# Reshaping a minibinder's interface with a Fur family regulator

The target is a Fur family transcriptional regulator from Deinococcus. Its site combines a helix, the loops around it, a short strand and the C-terminal tail. The binder is an 82-residue miniprotein that faces this site with a sheet of strands.

Target sequence: MLRKTILHRRSLPRDRIIAVLDEAPGPLKADEVWALASVHRPGLGIATVYRVLKQLMADEQVRAVTLSTGTQYERCPAGGHPHDHPHFLCRQCHVAYDLPSVLFEPQSLAVPFQIDAYELTLHGLCPQCLSTPPRINI

Starting binder: MKKVTLTVSKEDAFKPPYKVDKLTVHVRRNSKNVFVVIEAPKGTPFNAYRVDGGKISRIGKYILARFPKDQEEIELEIEVED

This is the structural model for those sequences.
Amino acid sequence: MLRKTILHRRSLPRDRIIAVLDEAPGPLKADEVWALASVHRPGLGIATVYRVLKQLMADEQVRAVTLSTGTQYERCPAGGHPHDHPHFLCRQCHVAYDLPSVLFEPQSLAVPFQIDAYELTLHGLCPQCLSTPPRINI
Amino acid sequence: MKKVTLTVSKEDAFKPPYKVDKLTVHVRRNSKNVFVVIEAPKGTPFNAYRVDGGKISRIGKYILARFPKDQEEIELEIEVED
Repeated sequence: MLRKTILHRRSLPRDRIIAVLDEAPGPLKADEVWALASVHRPGLGIATVYRVLKQLMADEQVRAVTLSTGTQYERCPAGGHPHDHPHFLCRQCHVAYDLPSVLFEPQSLAVPFQIDAYELTLHGLCPQCLSTPPRINI
Repeated sequence: MKKVTLTVSKEDAFKPPYKVDKLTVHVRRNSKNVFVVIEAPKGTPFNAYRVDGGKISRIGKYILARFPKDQEEIELEIEVED
């Protein structure tokens, strides 16, 4: 039997926003988080979403990612700070995807560097747009 | 699977969620965009096949579509288990 405290936590806007971000293929804009998190929660406002995202970033559970389409949000990798995986932007549907981390082997460098982070964004056509192009919109 | 064609108007944001076939359609809007969130009954496979006039993605058990508020509607083709 679930404890009352556990059931209360599962109904919180924070838990809903975490679930939305965990299920996304890549980072989401705040208004996309809002649209998804407000399903079956009609009283959830965008201001609450921003406040929760800010709290989650302070707790290092979420990070903001600056993409050409604007600021987006994603879950941090387990136990770590972000900047450890590339993103892919589709030029046709504009969906952002997380790609697997790329390990940079230090012995591939001719000179030693202390590398604290990397950022990599790939651009092109995603698999869905390659195989099933959308109709041209207006 | 079968294909379901949906035409969603920006004015649907003023309606409660509604059903088309097995799908439940939720429409919300803000100052810039209209958002369409589509869900199916638990355990029913579905996926976006095509979108006309906007952007679409699969987000867990949902399909999220988006179009600008100055556009009147979006057309979606969804594949759903028959």

All structures here are computational predictions, and every effect is scored at the modelled interface rather than measured. Each step makes two swaps in the reference, the best design up to that point.

## The helix and the edges of the site

Step 1 makes V37W and I59W, in binder strands 4 and 6, and is expected to reduce affinity sharply. In the reference, V37 rests against target A35, L36 and V39, while I59 meets target A24, L28 and L36. With the tryptophans, no reliable bound arrangement emerges. One or both rings are probably too bulky for these hydrophobic patches.

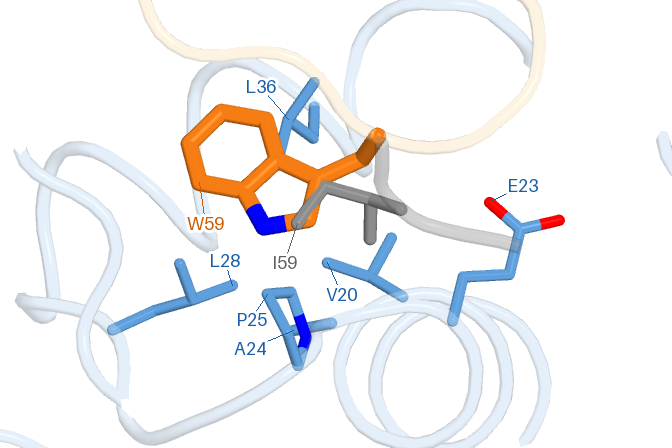
I59W near target A24, L28 and L36, with the old side chain gray, the new one orange and target residues blue. These views use one predicted model apiece and draw its polar contacts as dashes; a bond that most other predictions lack is treated as absent in the text.

Step 2, R29S in strand 3 with E77L in strand 8, scores level with the reference. Binder position 29 only grazes target W34 either way. Leucine gives up the salt bridge from binder E77 to target R135, and binder R50 also leaves that arginine. These tail contacts seem to contribute little, and neither swap is kept.

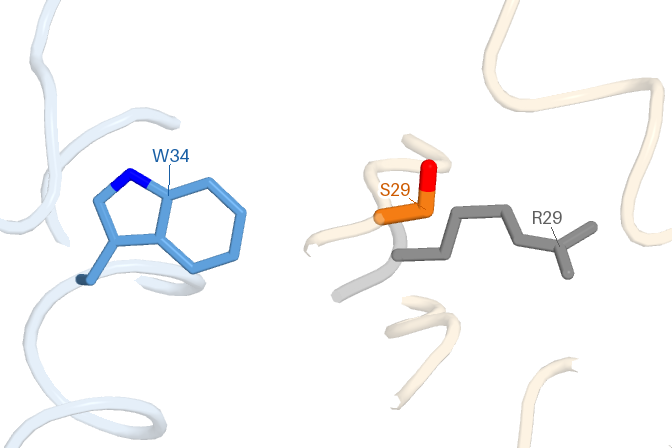
R29S beside target W34.

With K55E in strand 6 and E75R in strand 8, step 3 leaves predicted affinity about unchanged. Binder K55 lies against target H94, and the glutamate hydrogen-bonds to it instead, apparently an even trade. Position 75 makes no lasting contact with either charge. Binder E39 loses its hydrogen bond to target H40. The reference stays.

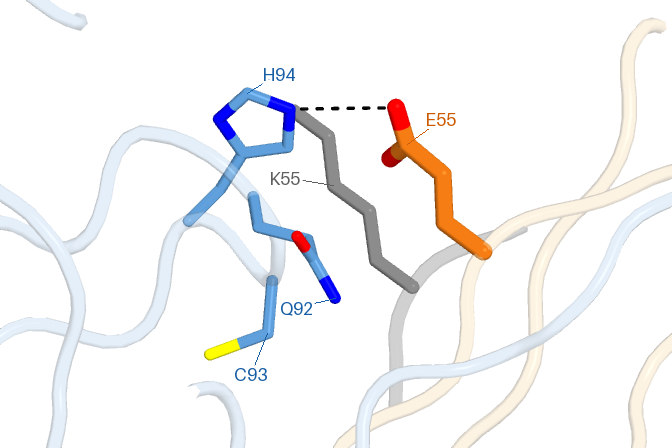
K55E with target Q92, C93 and H94.

Step 4 combines R29P with E39A, in strand 4, and again scores close to the reference, which stands. Proline skims target W34 as arginine did. Alanine cannot hydrogen-bond to target H40, while binder R28 gains contact with target S38.

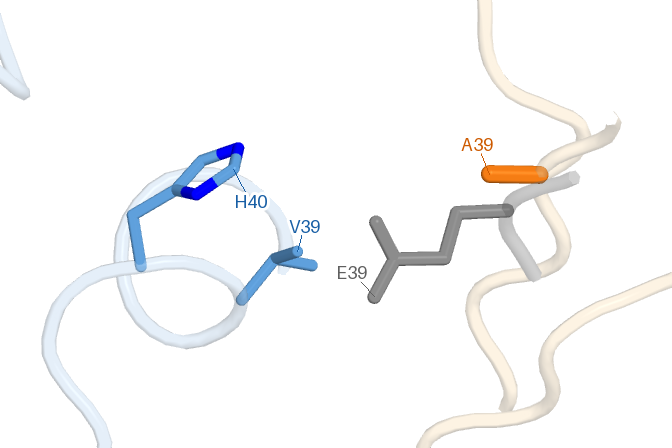
E39A near target V39 and H40.

## Along the face of the helix

Step 5 introduces F35R in strand 4 and D52E in strand 5, and is expected to reduce affinity. The binder's F35 ring covers target D31, E32, W34 and A35. Arginine forms a salt bridge with D31 and still touches W34, but loses E32 and A35, and binder V37 slips off target L36. Position 52 goes from brushing the tail to no stable contact. The ion pair probably cannot replace the ring's broad coverage, so the design is dropped.

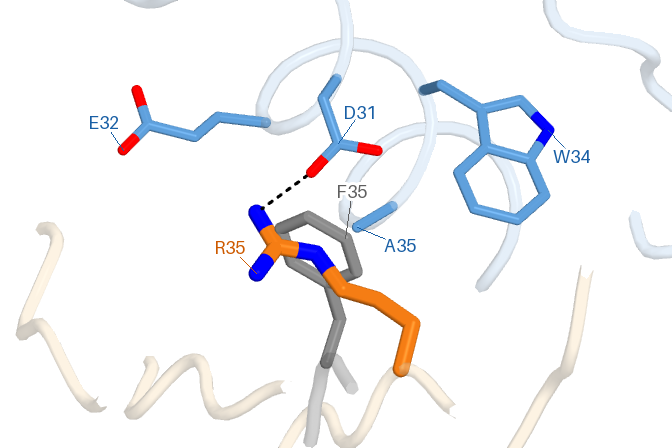
F35R over target D31, E32, W34 and A35.

For step 6, E39S and the loop swap G53S, no real change in affinity is predicted, and neither is retained. Binder position 39 again loses its hydrogen bond to target H40, which binder Y62 picks up. Position 53 loses only a glancing touch on target N137. Together with E39A, this suggests the glutamate is dispensable.

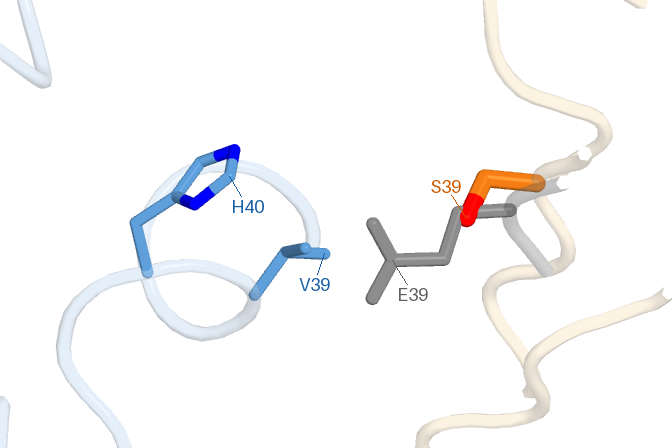
E39S near target V39 and H40.

Step 7 pairs R28Q, in strand 3, with V37Q and scores far below the reference. Binder Q28 preserves arginine's contact with target W34 and hydrogen bond to S38, adding one to the S38 backbone. Binder Q37 bonds to the backbone of target A35 but loses L36. A polar amide on this hydrophobic patch is the likelier culprit, though neither swap is tested alone.

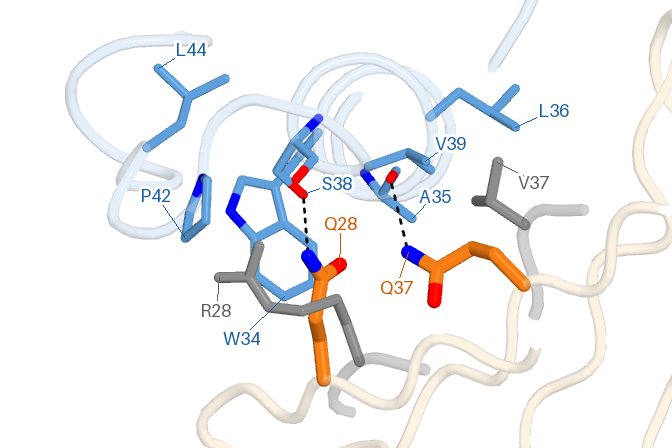
R28Q and V37Q along target W34, A35, L36, S38 and V39.

F35H and the strand 6 swap S57Y make up step 8, which is expected to reduce affinity and is set aside. Histidine hydrogen-bonds to target D31 but no longer covers E32 or W34. Tyrosine keeps serine's contact with target V95 and also reaches L28. As in step 5, a polar replacement for binder F35 covers less of the helix, which may explain the decline.

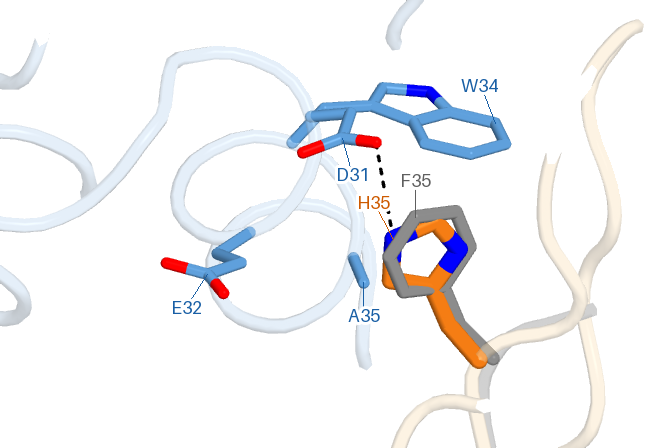
F35H over target D31, E32, W34 and A35.

## Between the helix and the tail

Step 9 makes R28K and, in strand 5, R50W. The pair is expected to enhance affinity and becomes the reference. Binder K28 keeps the contact with target W34 and the hydrogen bond to S38, and now also nestles against S38. Binder R50 sat beside target R135, positive against positive, whereas tryptophan just brushes target N137. Relief of that repulsion is a plausible cause, but the swaps share the credit.

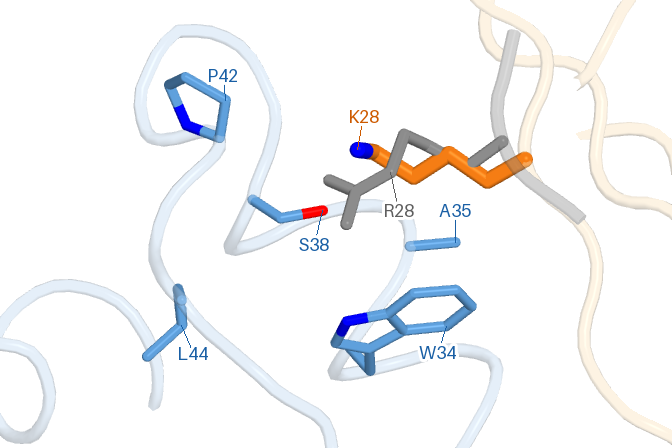
R28K with target W34, A35 and S38.

Step 10 tries R29Y with A48G, in strand 5, and scores about even with the reference, so it is not carried forward. Tyrosine is as marginal to target W34 as the other residues tried at binder position 29. Position 48 has no persistent contact before or after, although binder S57 gains one with target C93.

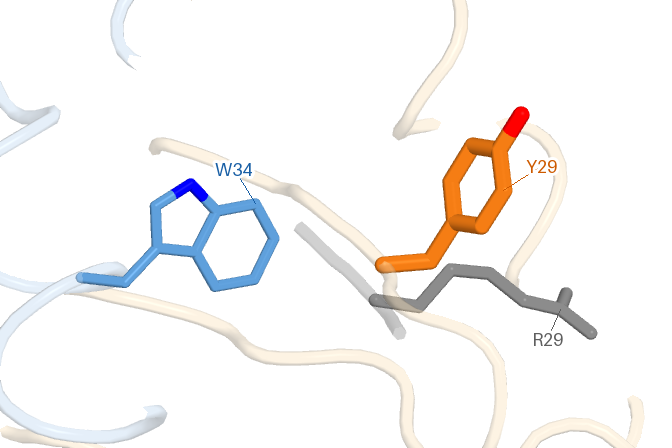
R29Y beside target W34.

In step 11, Y49V in strand 5 and R58N in strand 6 score above the reference and replace it. Valine gives up most of tyrosine's contact with target T132. Binder R58 hardly reached target P25, but asparagine settles against target Q128, with a hydrogen bond involving the backbone. Binder S57 meets target C93, while the bridge from binder E77 to target R135 disappears. Smaller side chains may let strand 6 sit closer.

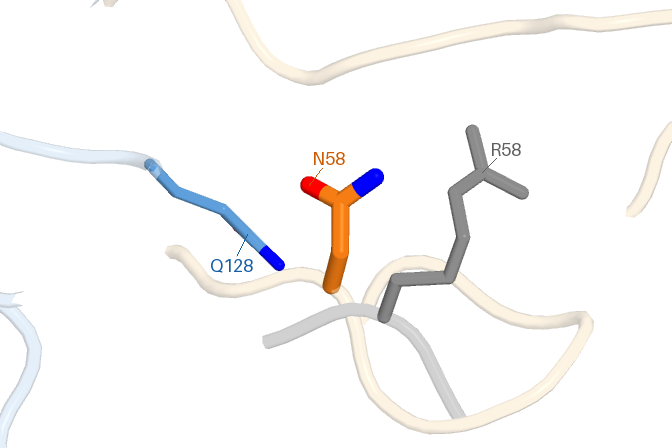
R58N beside target Q128.

Step 12 revisits both positions with V49F and N58Y, and is expected to reduce affinity. Phenylalanine restores contact with target T132, and binder E77 regains its salt bridge. Tyrosine still touches target Q128 but lacks the hydrogen bond, and binder S57 leaves target C93. This reversal suggests that Q128 and C93 matter more than those tail contacts. V49 and N58 stay.

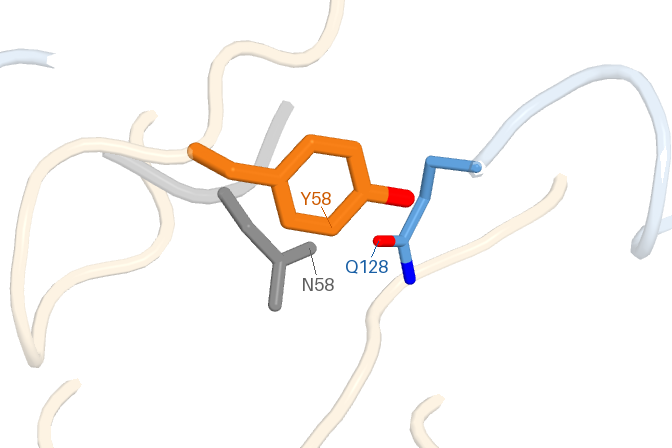
N58Y beside target Q128.

## The target's short strand and its surroundings

Step 13 brings N33K in strand 4 and S57A, and is expected to enhance affinity, making it the new reference. Alanine keeps serine's contact with target C93. Nearby, binder K55 now touches C93 and hydrogen-bonds to the backbone of target Q92, perhaps because removing the hydroxyl permits a snugger fit. Binder position 33 trades a faint touch on target D31 for a place near the positive target K29, which does not explain a gain. Binder R66 is no longer close to K29, although binder K61 now neighbors target R16.

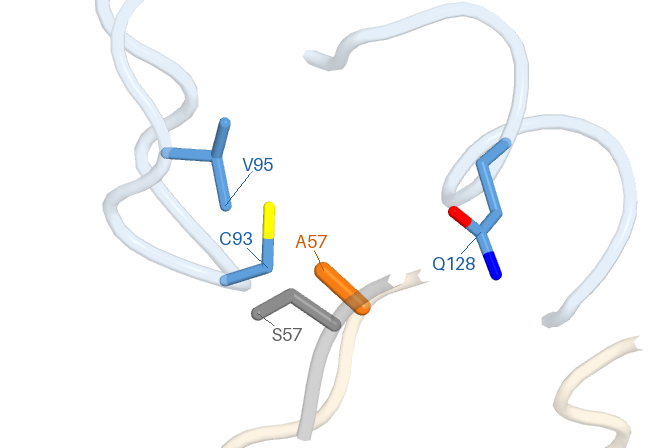
S57A with target C93, V95 and Q128.

Step 14, R66F in strand 7 with E75Y, scores below the reference. Binder R66 forms a salt bridge with target E32 and a hydrogen bond to the C93 backbone. Phenylalanine can make neither and only skims E32. Tyrosine removes a salt bridge that binder E75 has by now formed with target R135. A new bridge from binder K33 to target D31 apparently fails to compensate, and both swaps are discarded.

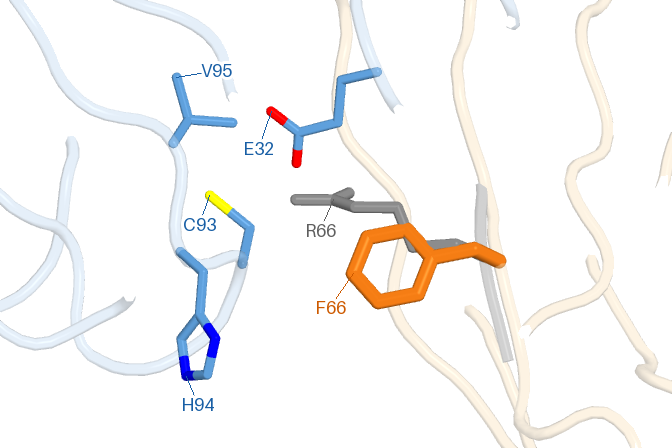
R66F with target E32, C93, H94 and V95.

Step 15 places I56K and I59V in strand 6, with an expected reduction in affinity. Binder I56 scarcely meets target C93, while lysine reaches E32, H94 and V95, adding a salt bridge and hydrogen bonds. Valine keeps target A24 and L28 and exchanges V95 for L36. Binder K55, however, loses its hold on target Q92 and C93. The contacts do not clearly explain the result, since so much is gained. The reference is unchanged.

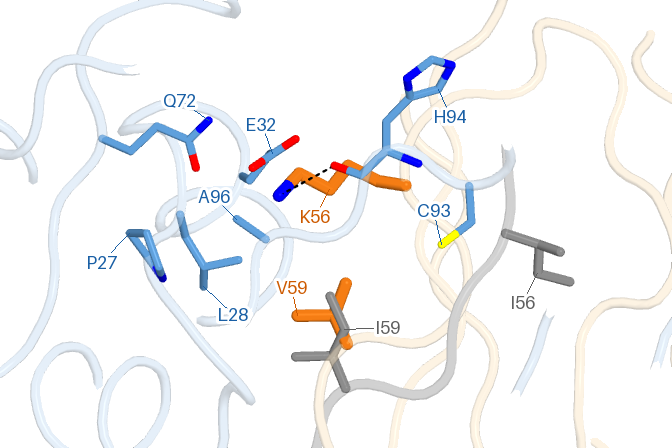
I59V and I56K among target L28, E32, C93 and H94.

With the loop swap G60R and R66V, step 16 scores far below the reference. Arginine leans on target E23, which glycine only grazed. Valine loses both of the links that binder R66 made to target E32 and C93, and binder K55 and A57 also leave C93. New bonds to target D31 and the tail do not rescue it. Losing R66 is a likely cause, as in step 14, though replacing glycine may also strain the loop.

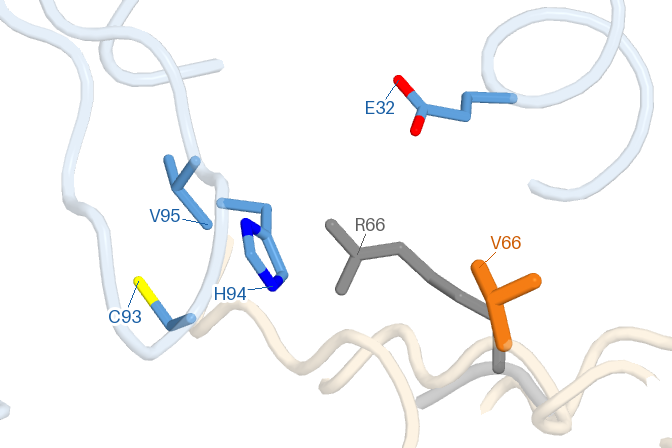
R66V with target E32, C93, H94 and V95.

## The assembled interface

The best design is that of step 13, carrying R28K, N33K, Y49V, R50W, S57A and R58N. It scores far above the start, with a confidently predicted interface in which binder W50 now rests against target R135.

Final binder: MKKVTLTVSKEDAFKPPYKVDKLTVHVKRNSKKVFVVIEAPKGTPFNAVWVDGGKIANIGKYILARFPKDQEEIELEIEVED

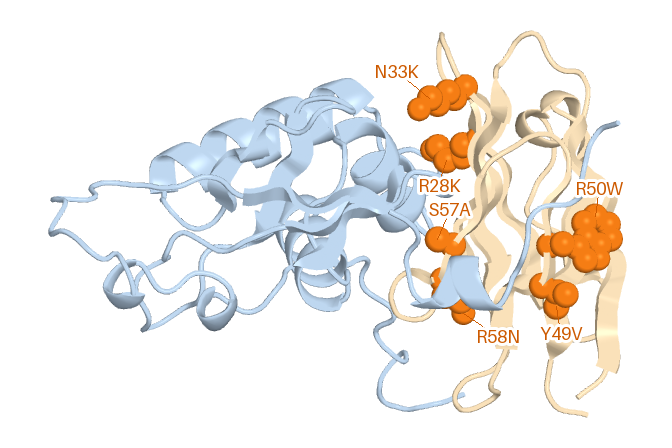
The whole final complex, with the target pale blue, the binder pale orange and side chains that differ from the start as orange spheres.

Because swaps come in pairs, preferences at single positions are inferences. The predictions favor a hydrophobic core of binder F35 across the target's D31 to A35 stretch, compact V37 on target A35, L36 and V39, and I59 on target A24 and L28. Around it, they favor binder K28 at target W34 and S38, R66 linking target E32 and C93, small A57 against target C93, and N58 hydrogen-bonding to target Q128. An uncharged residue at binder position 50 appears to suit target R135, while binder positions 29 and 39 are tolerant.

They disfavor polar replacements at binder positions 35 and 37, tryptophans at 37 and 59 together, aromatics at 49 and 58 together, and the loss of R66. Added salt bridges are no guarantee of higher predicted affinity, particularly when they cost coverage of the helix or contact around target C93.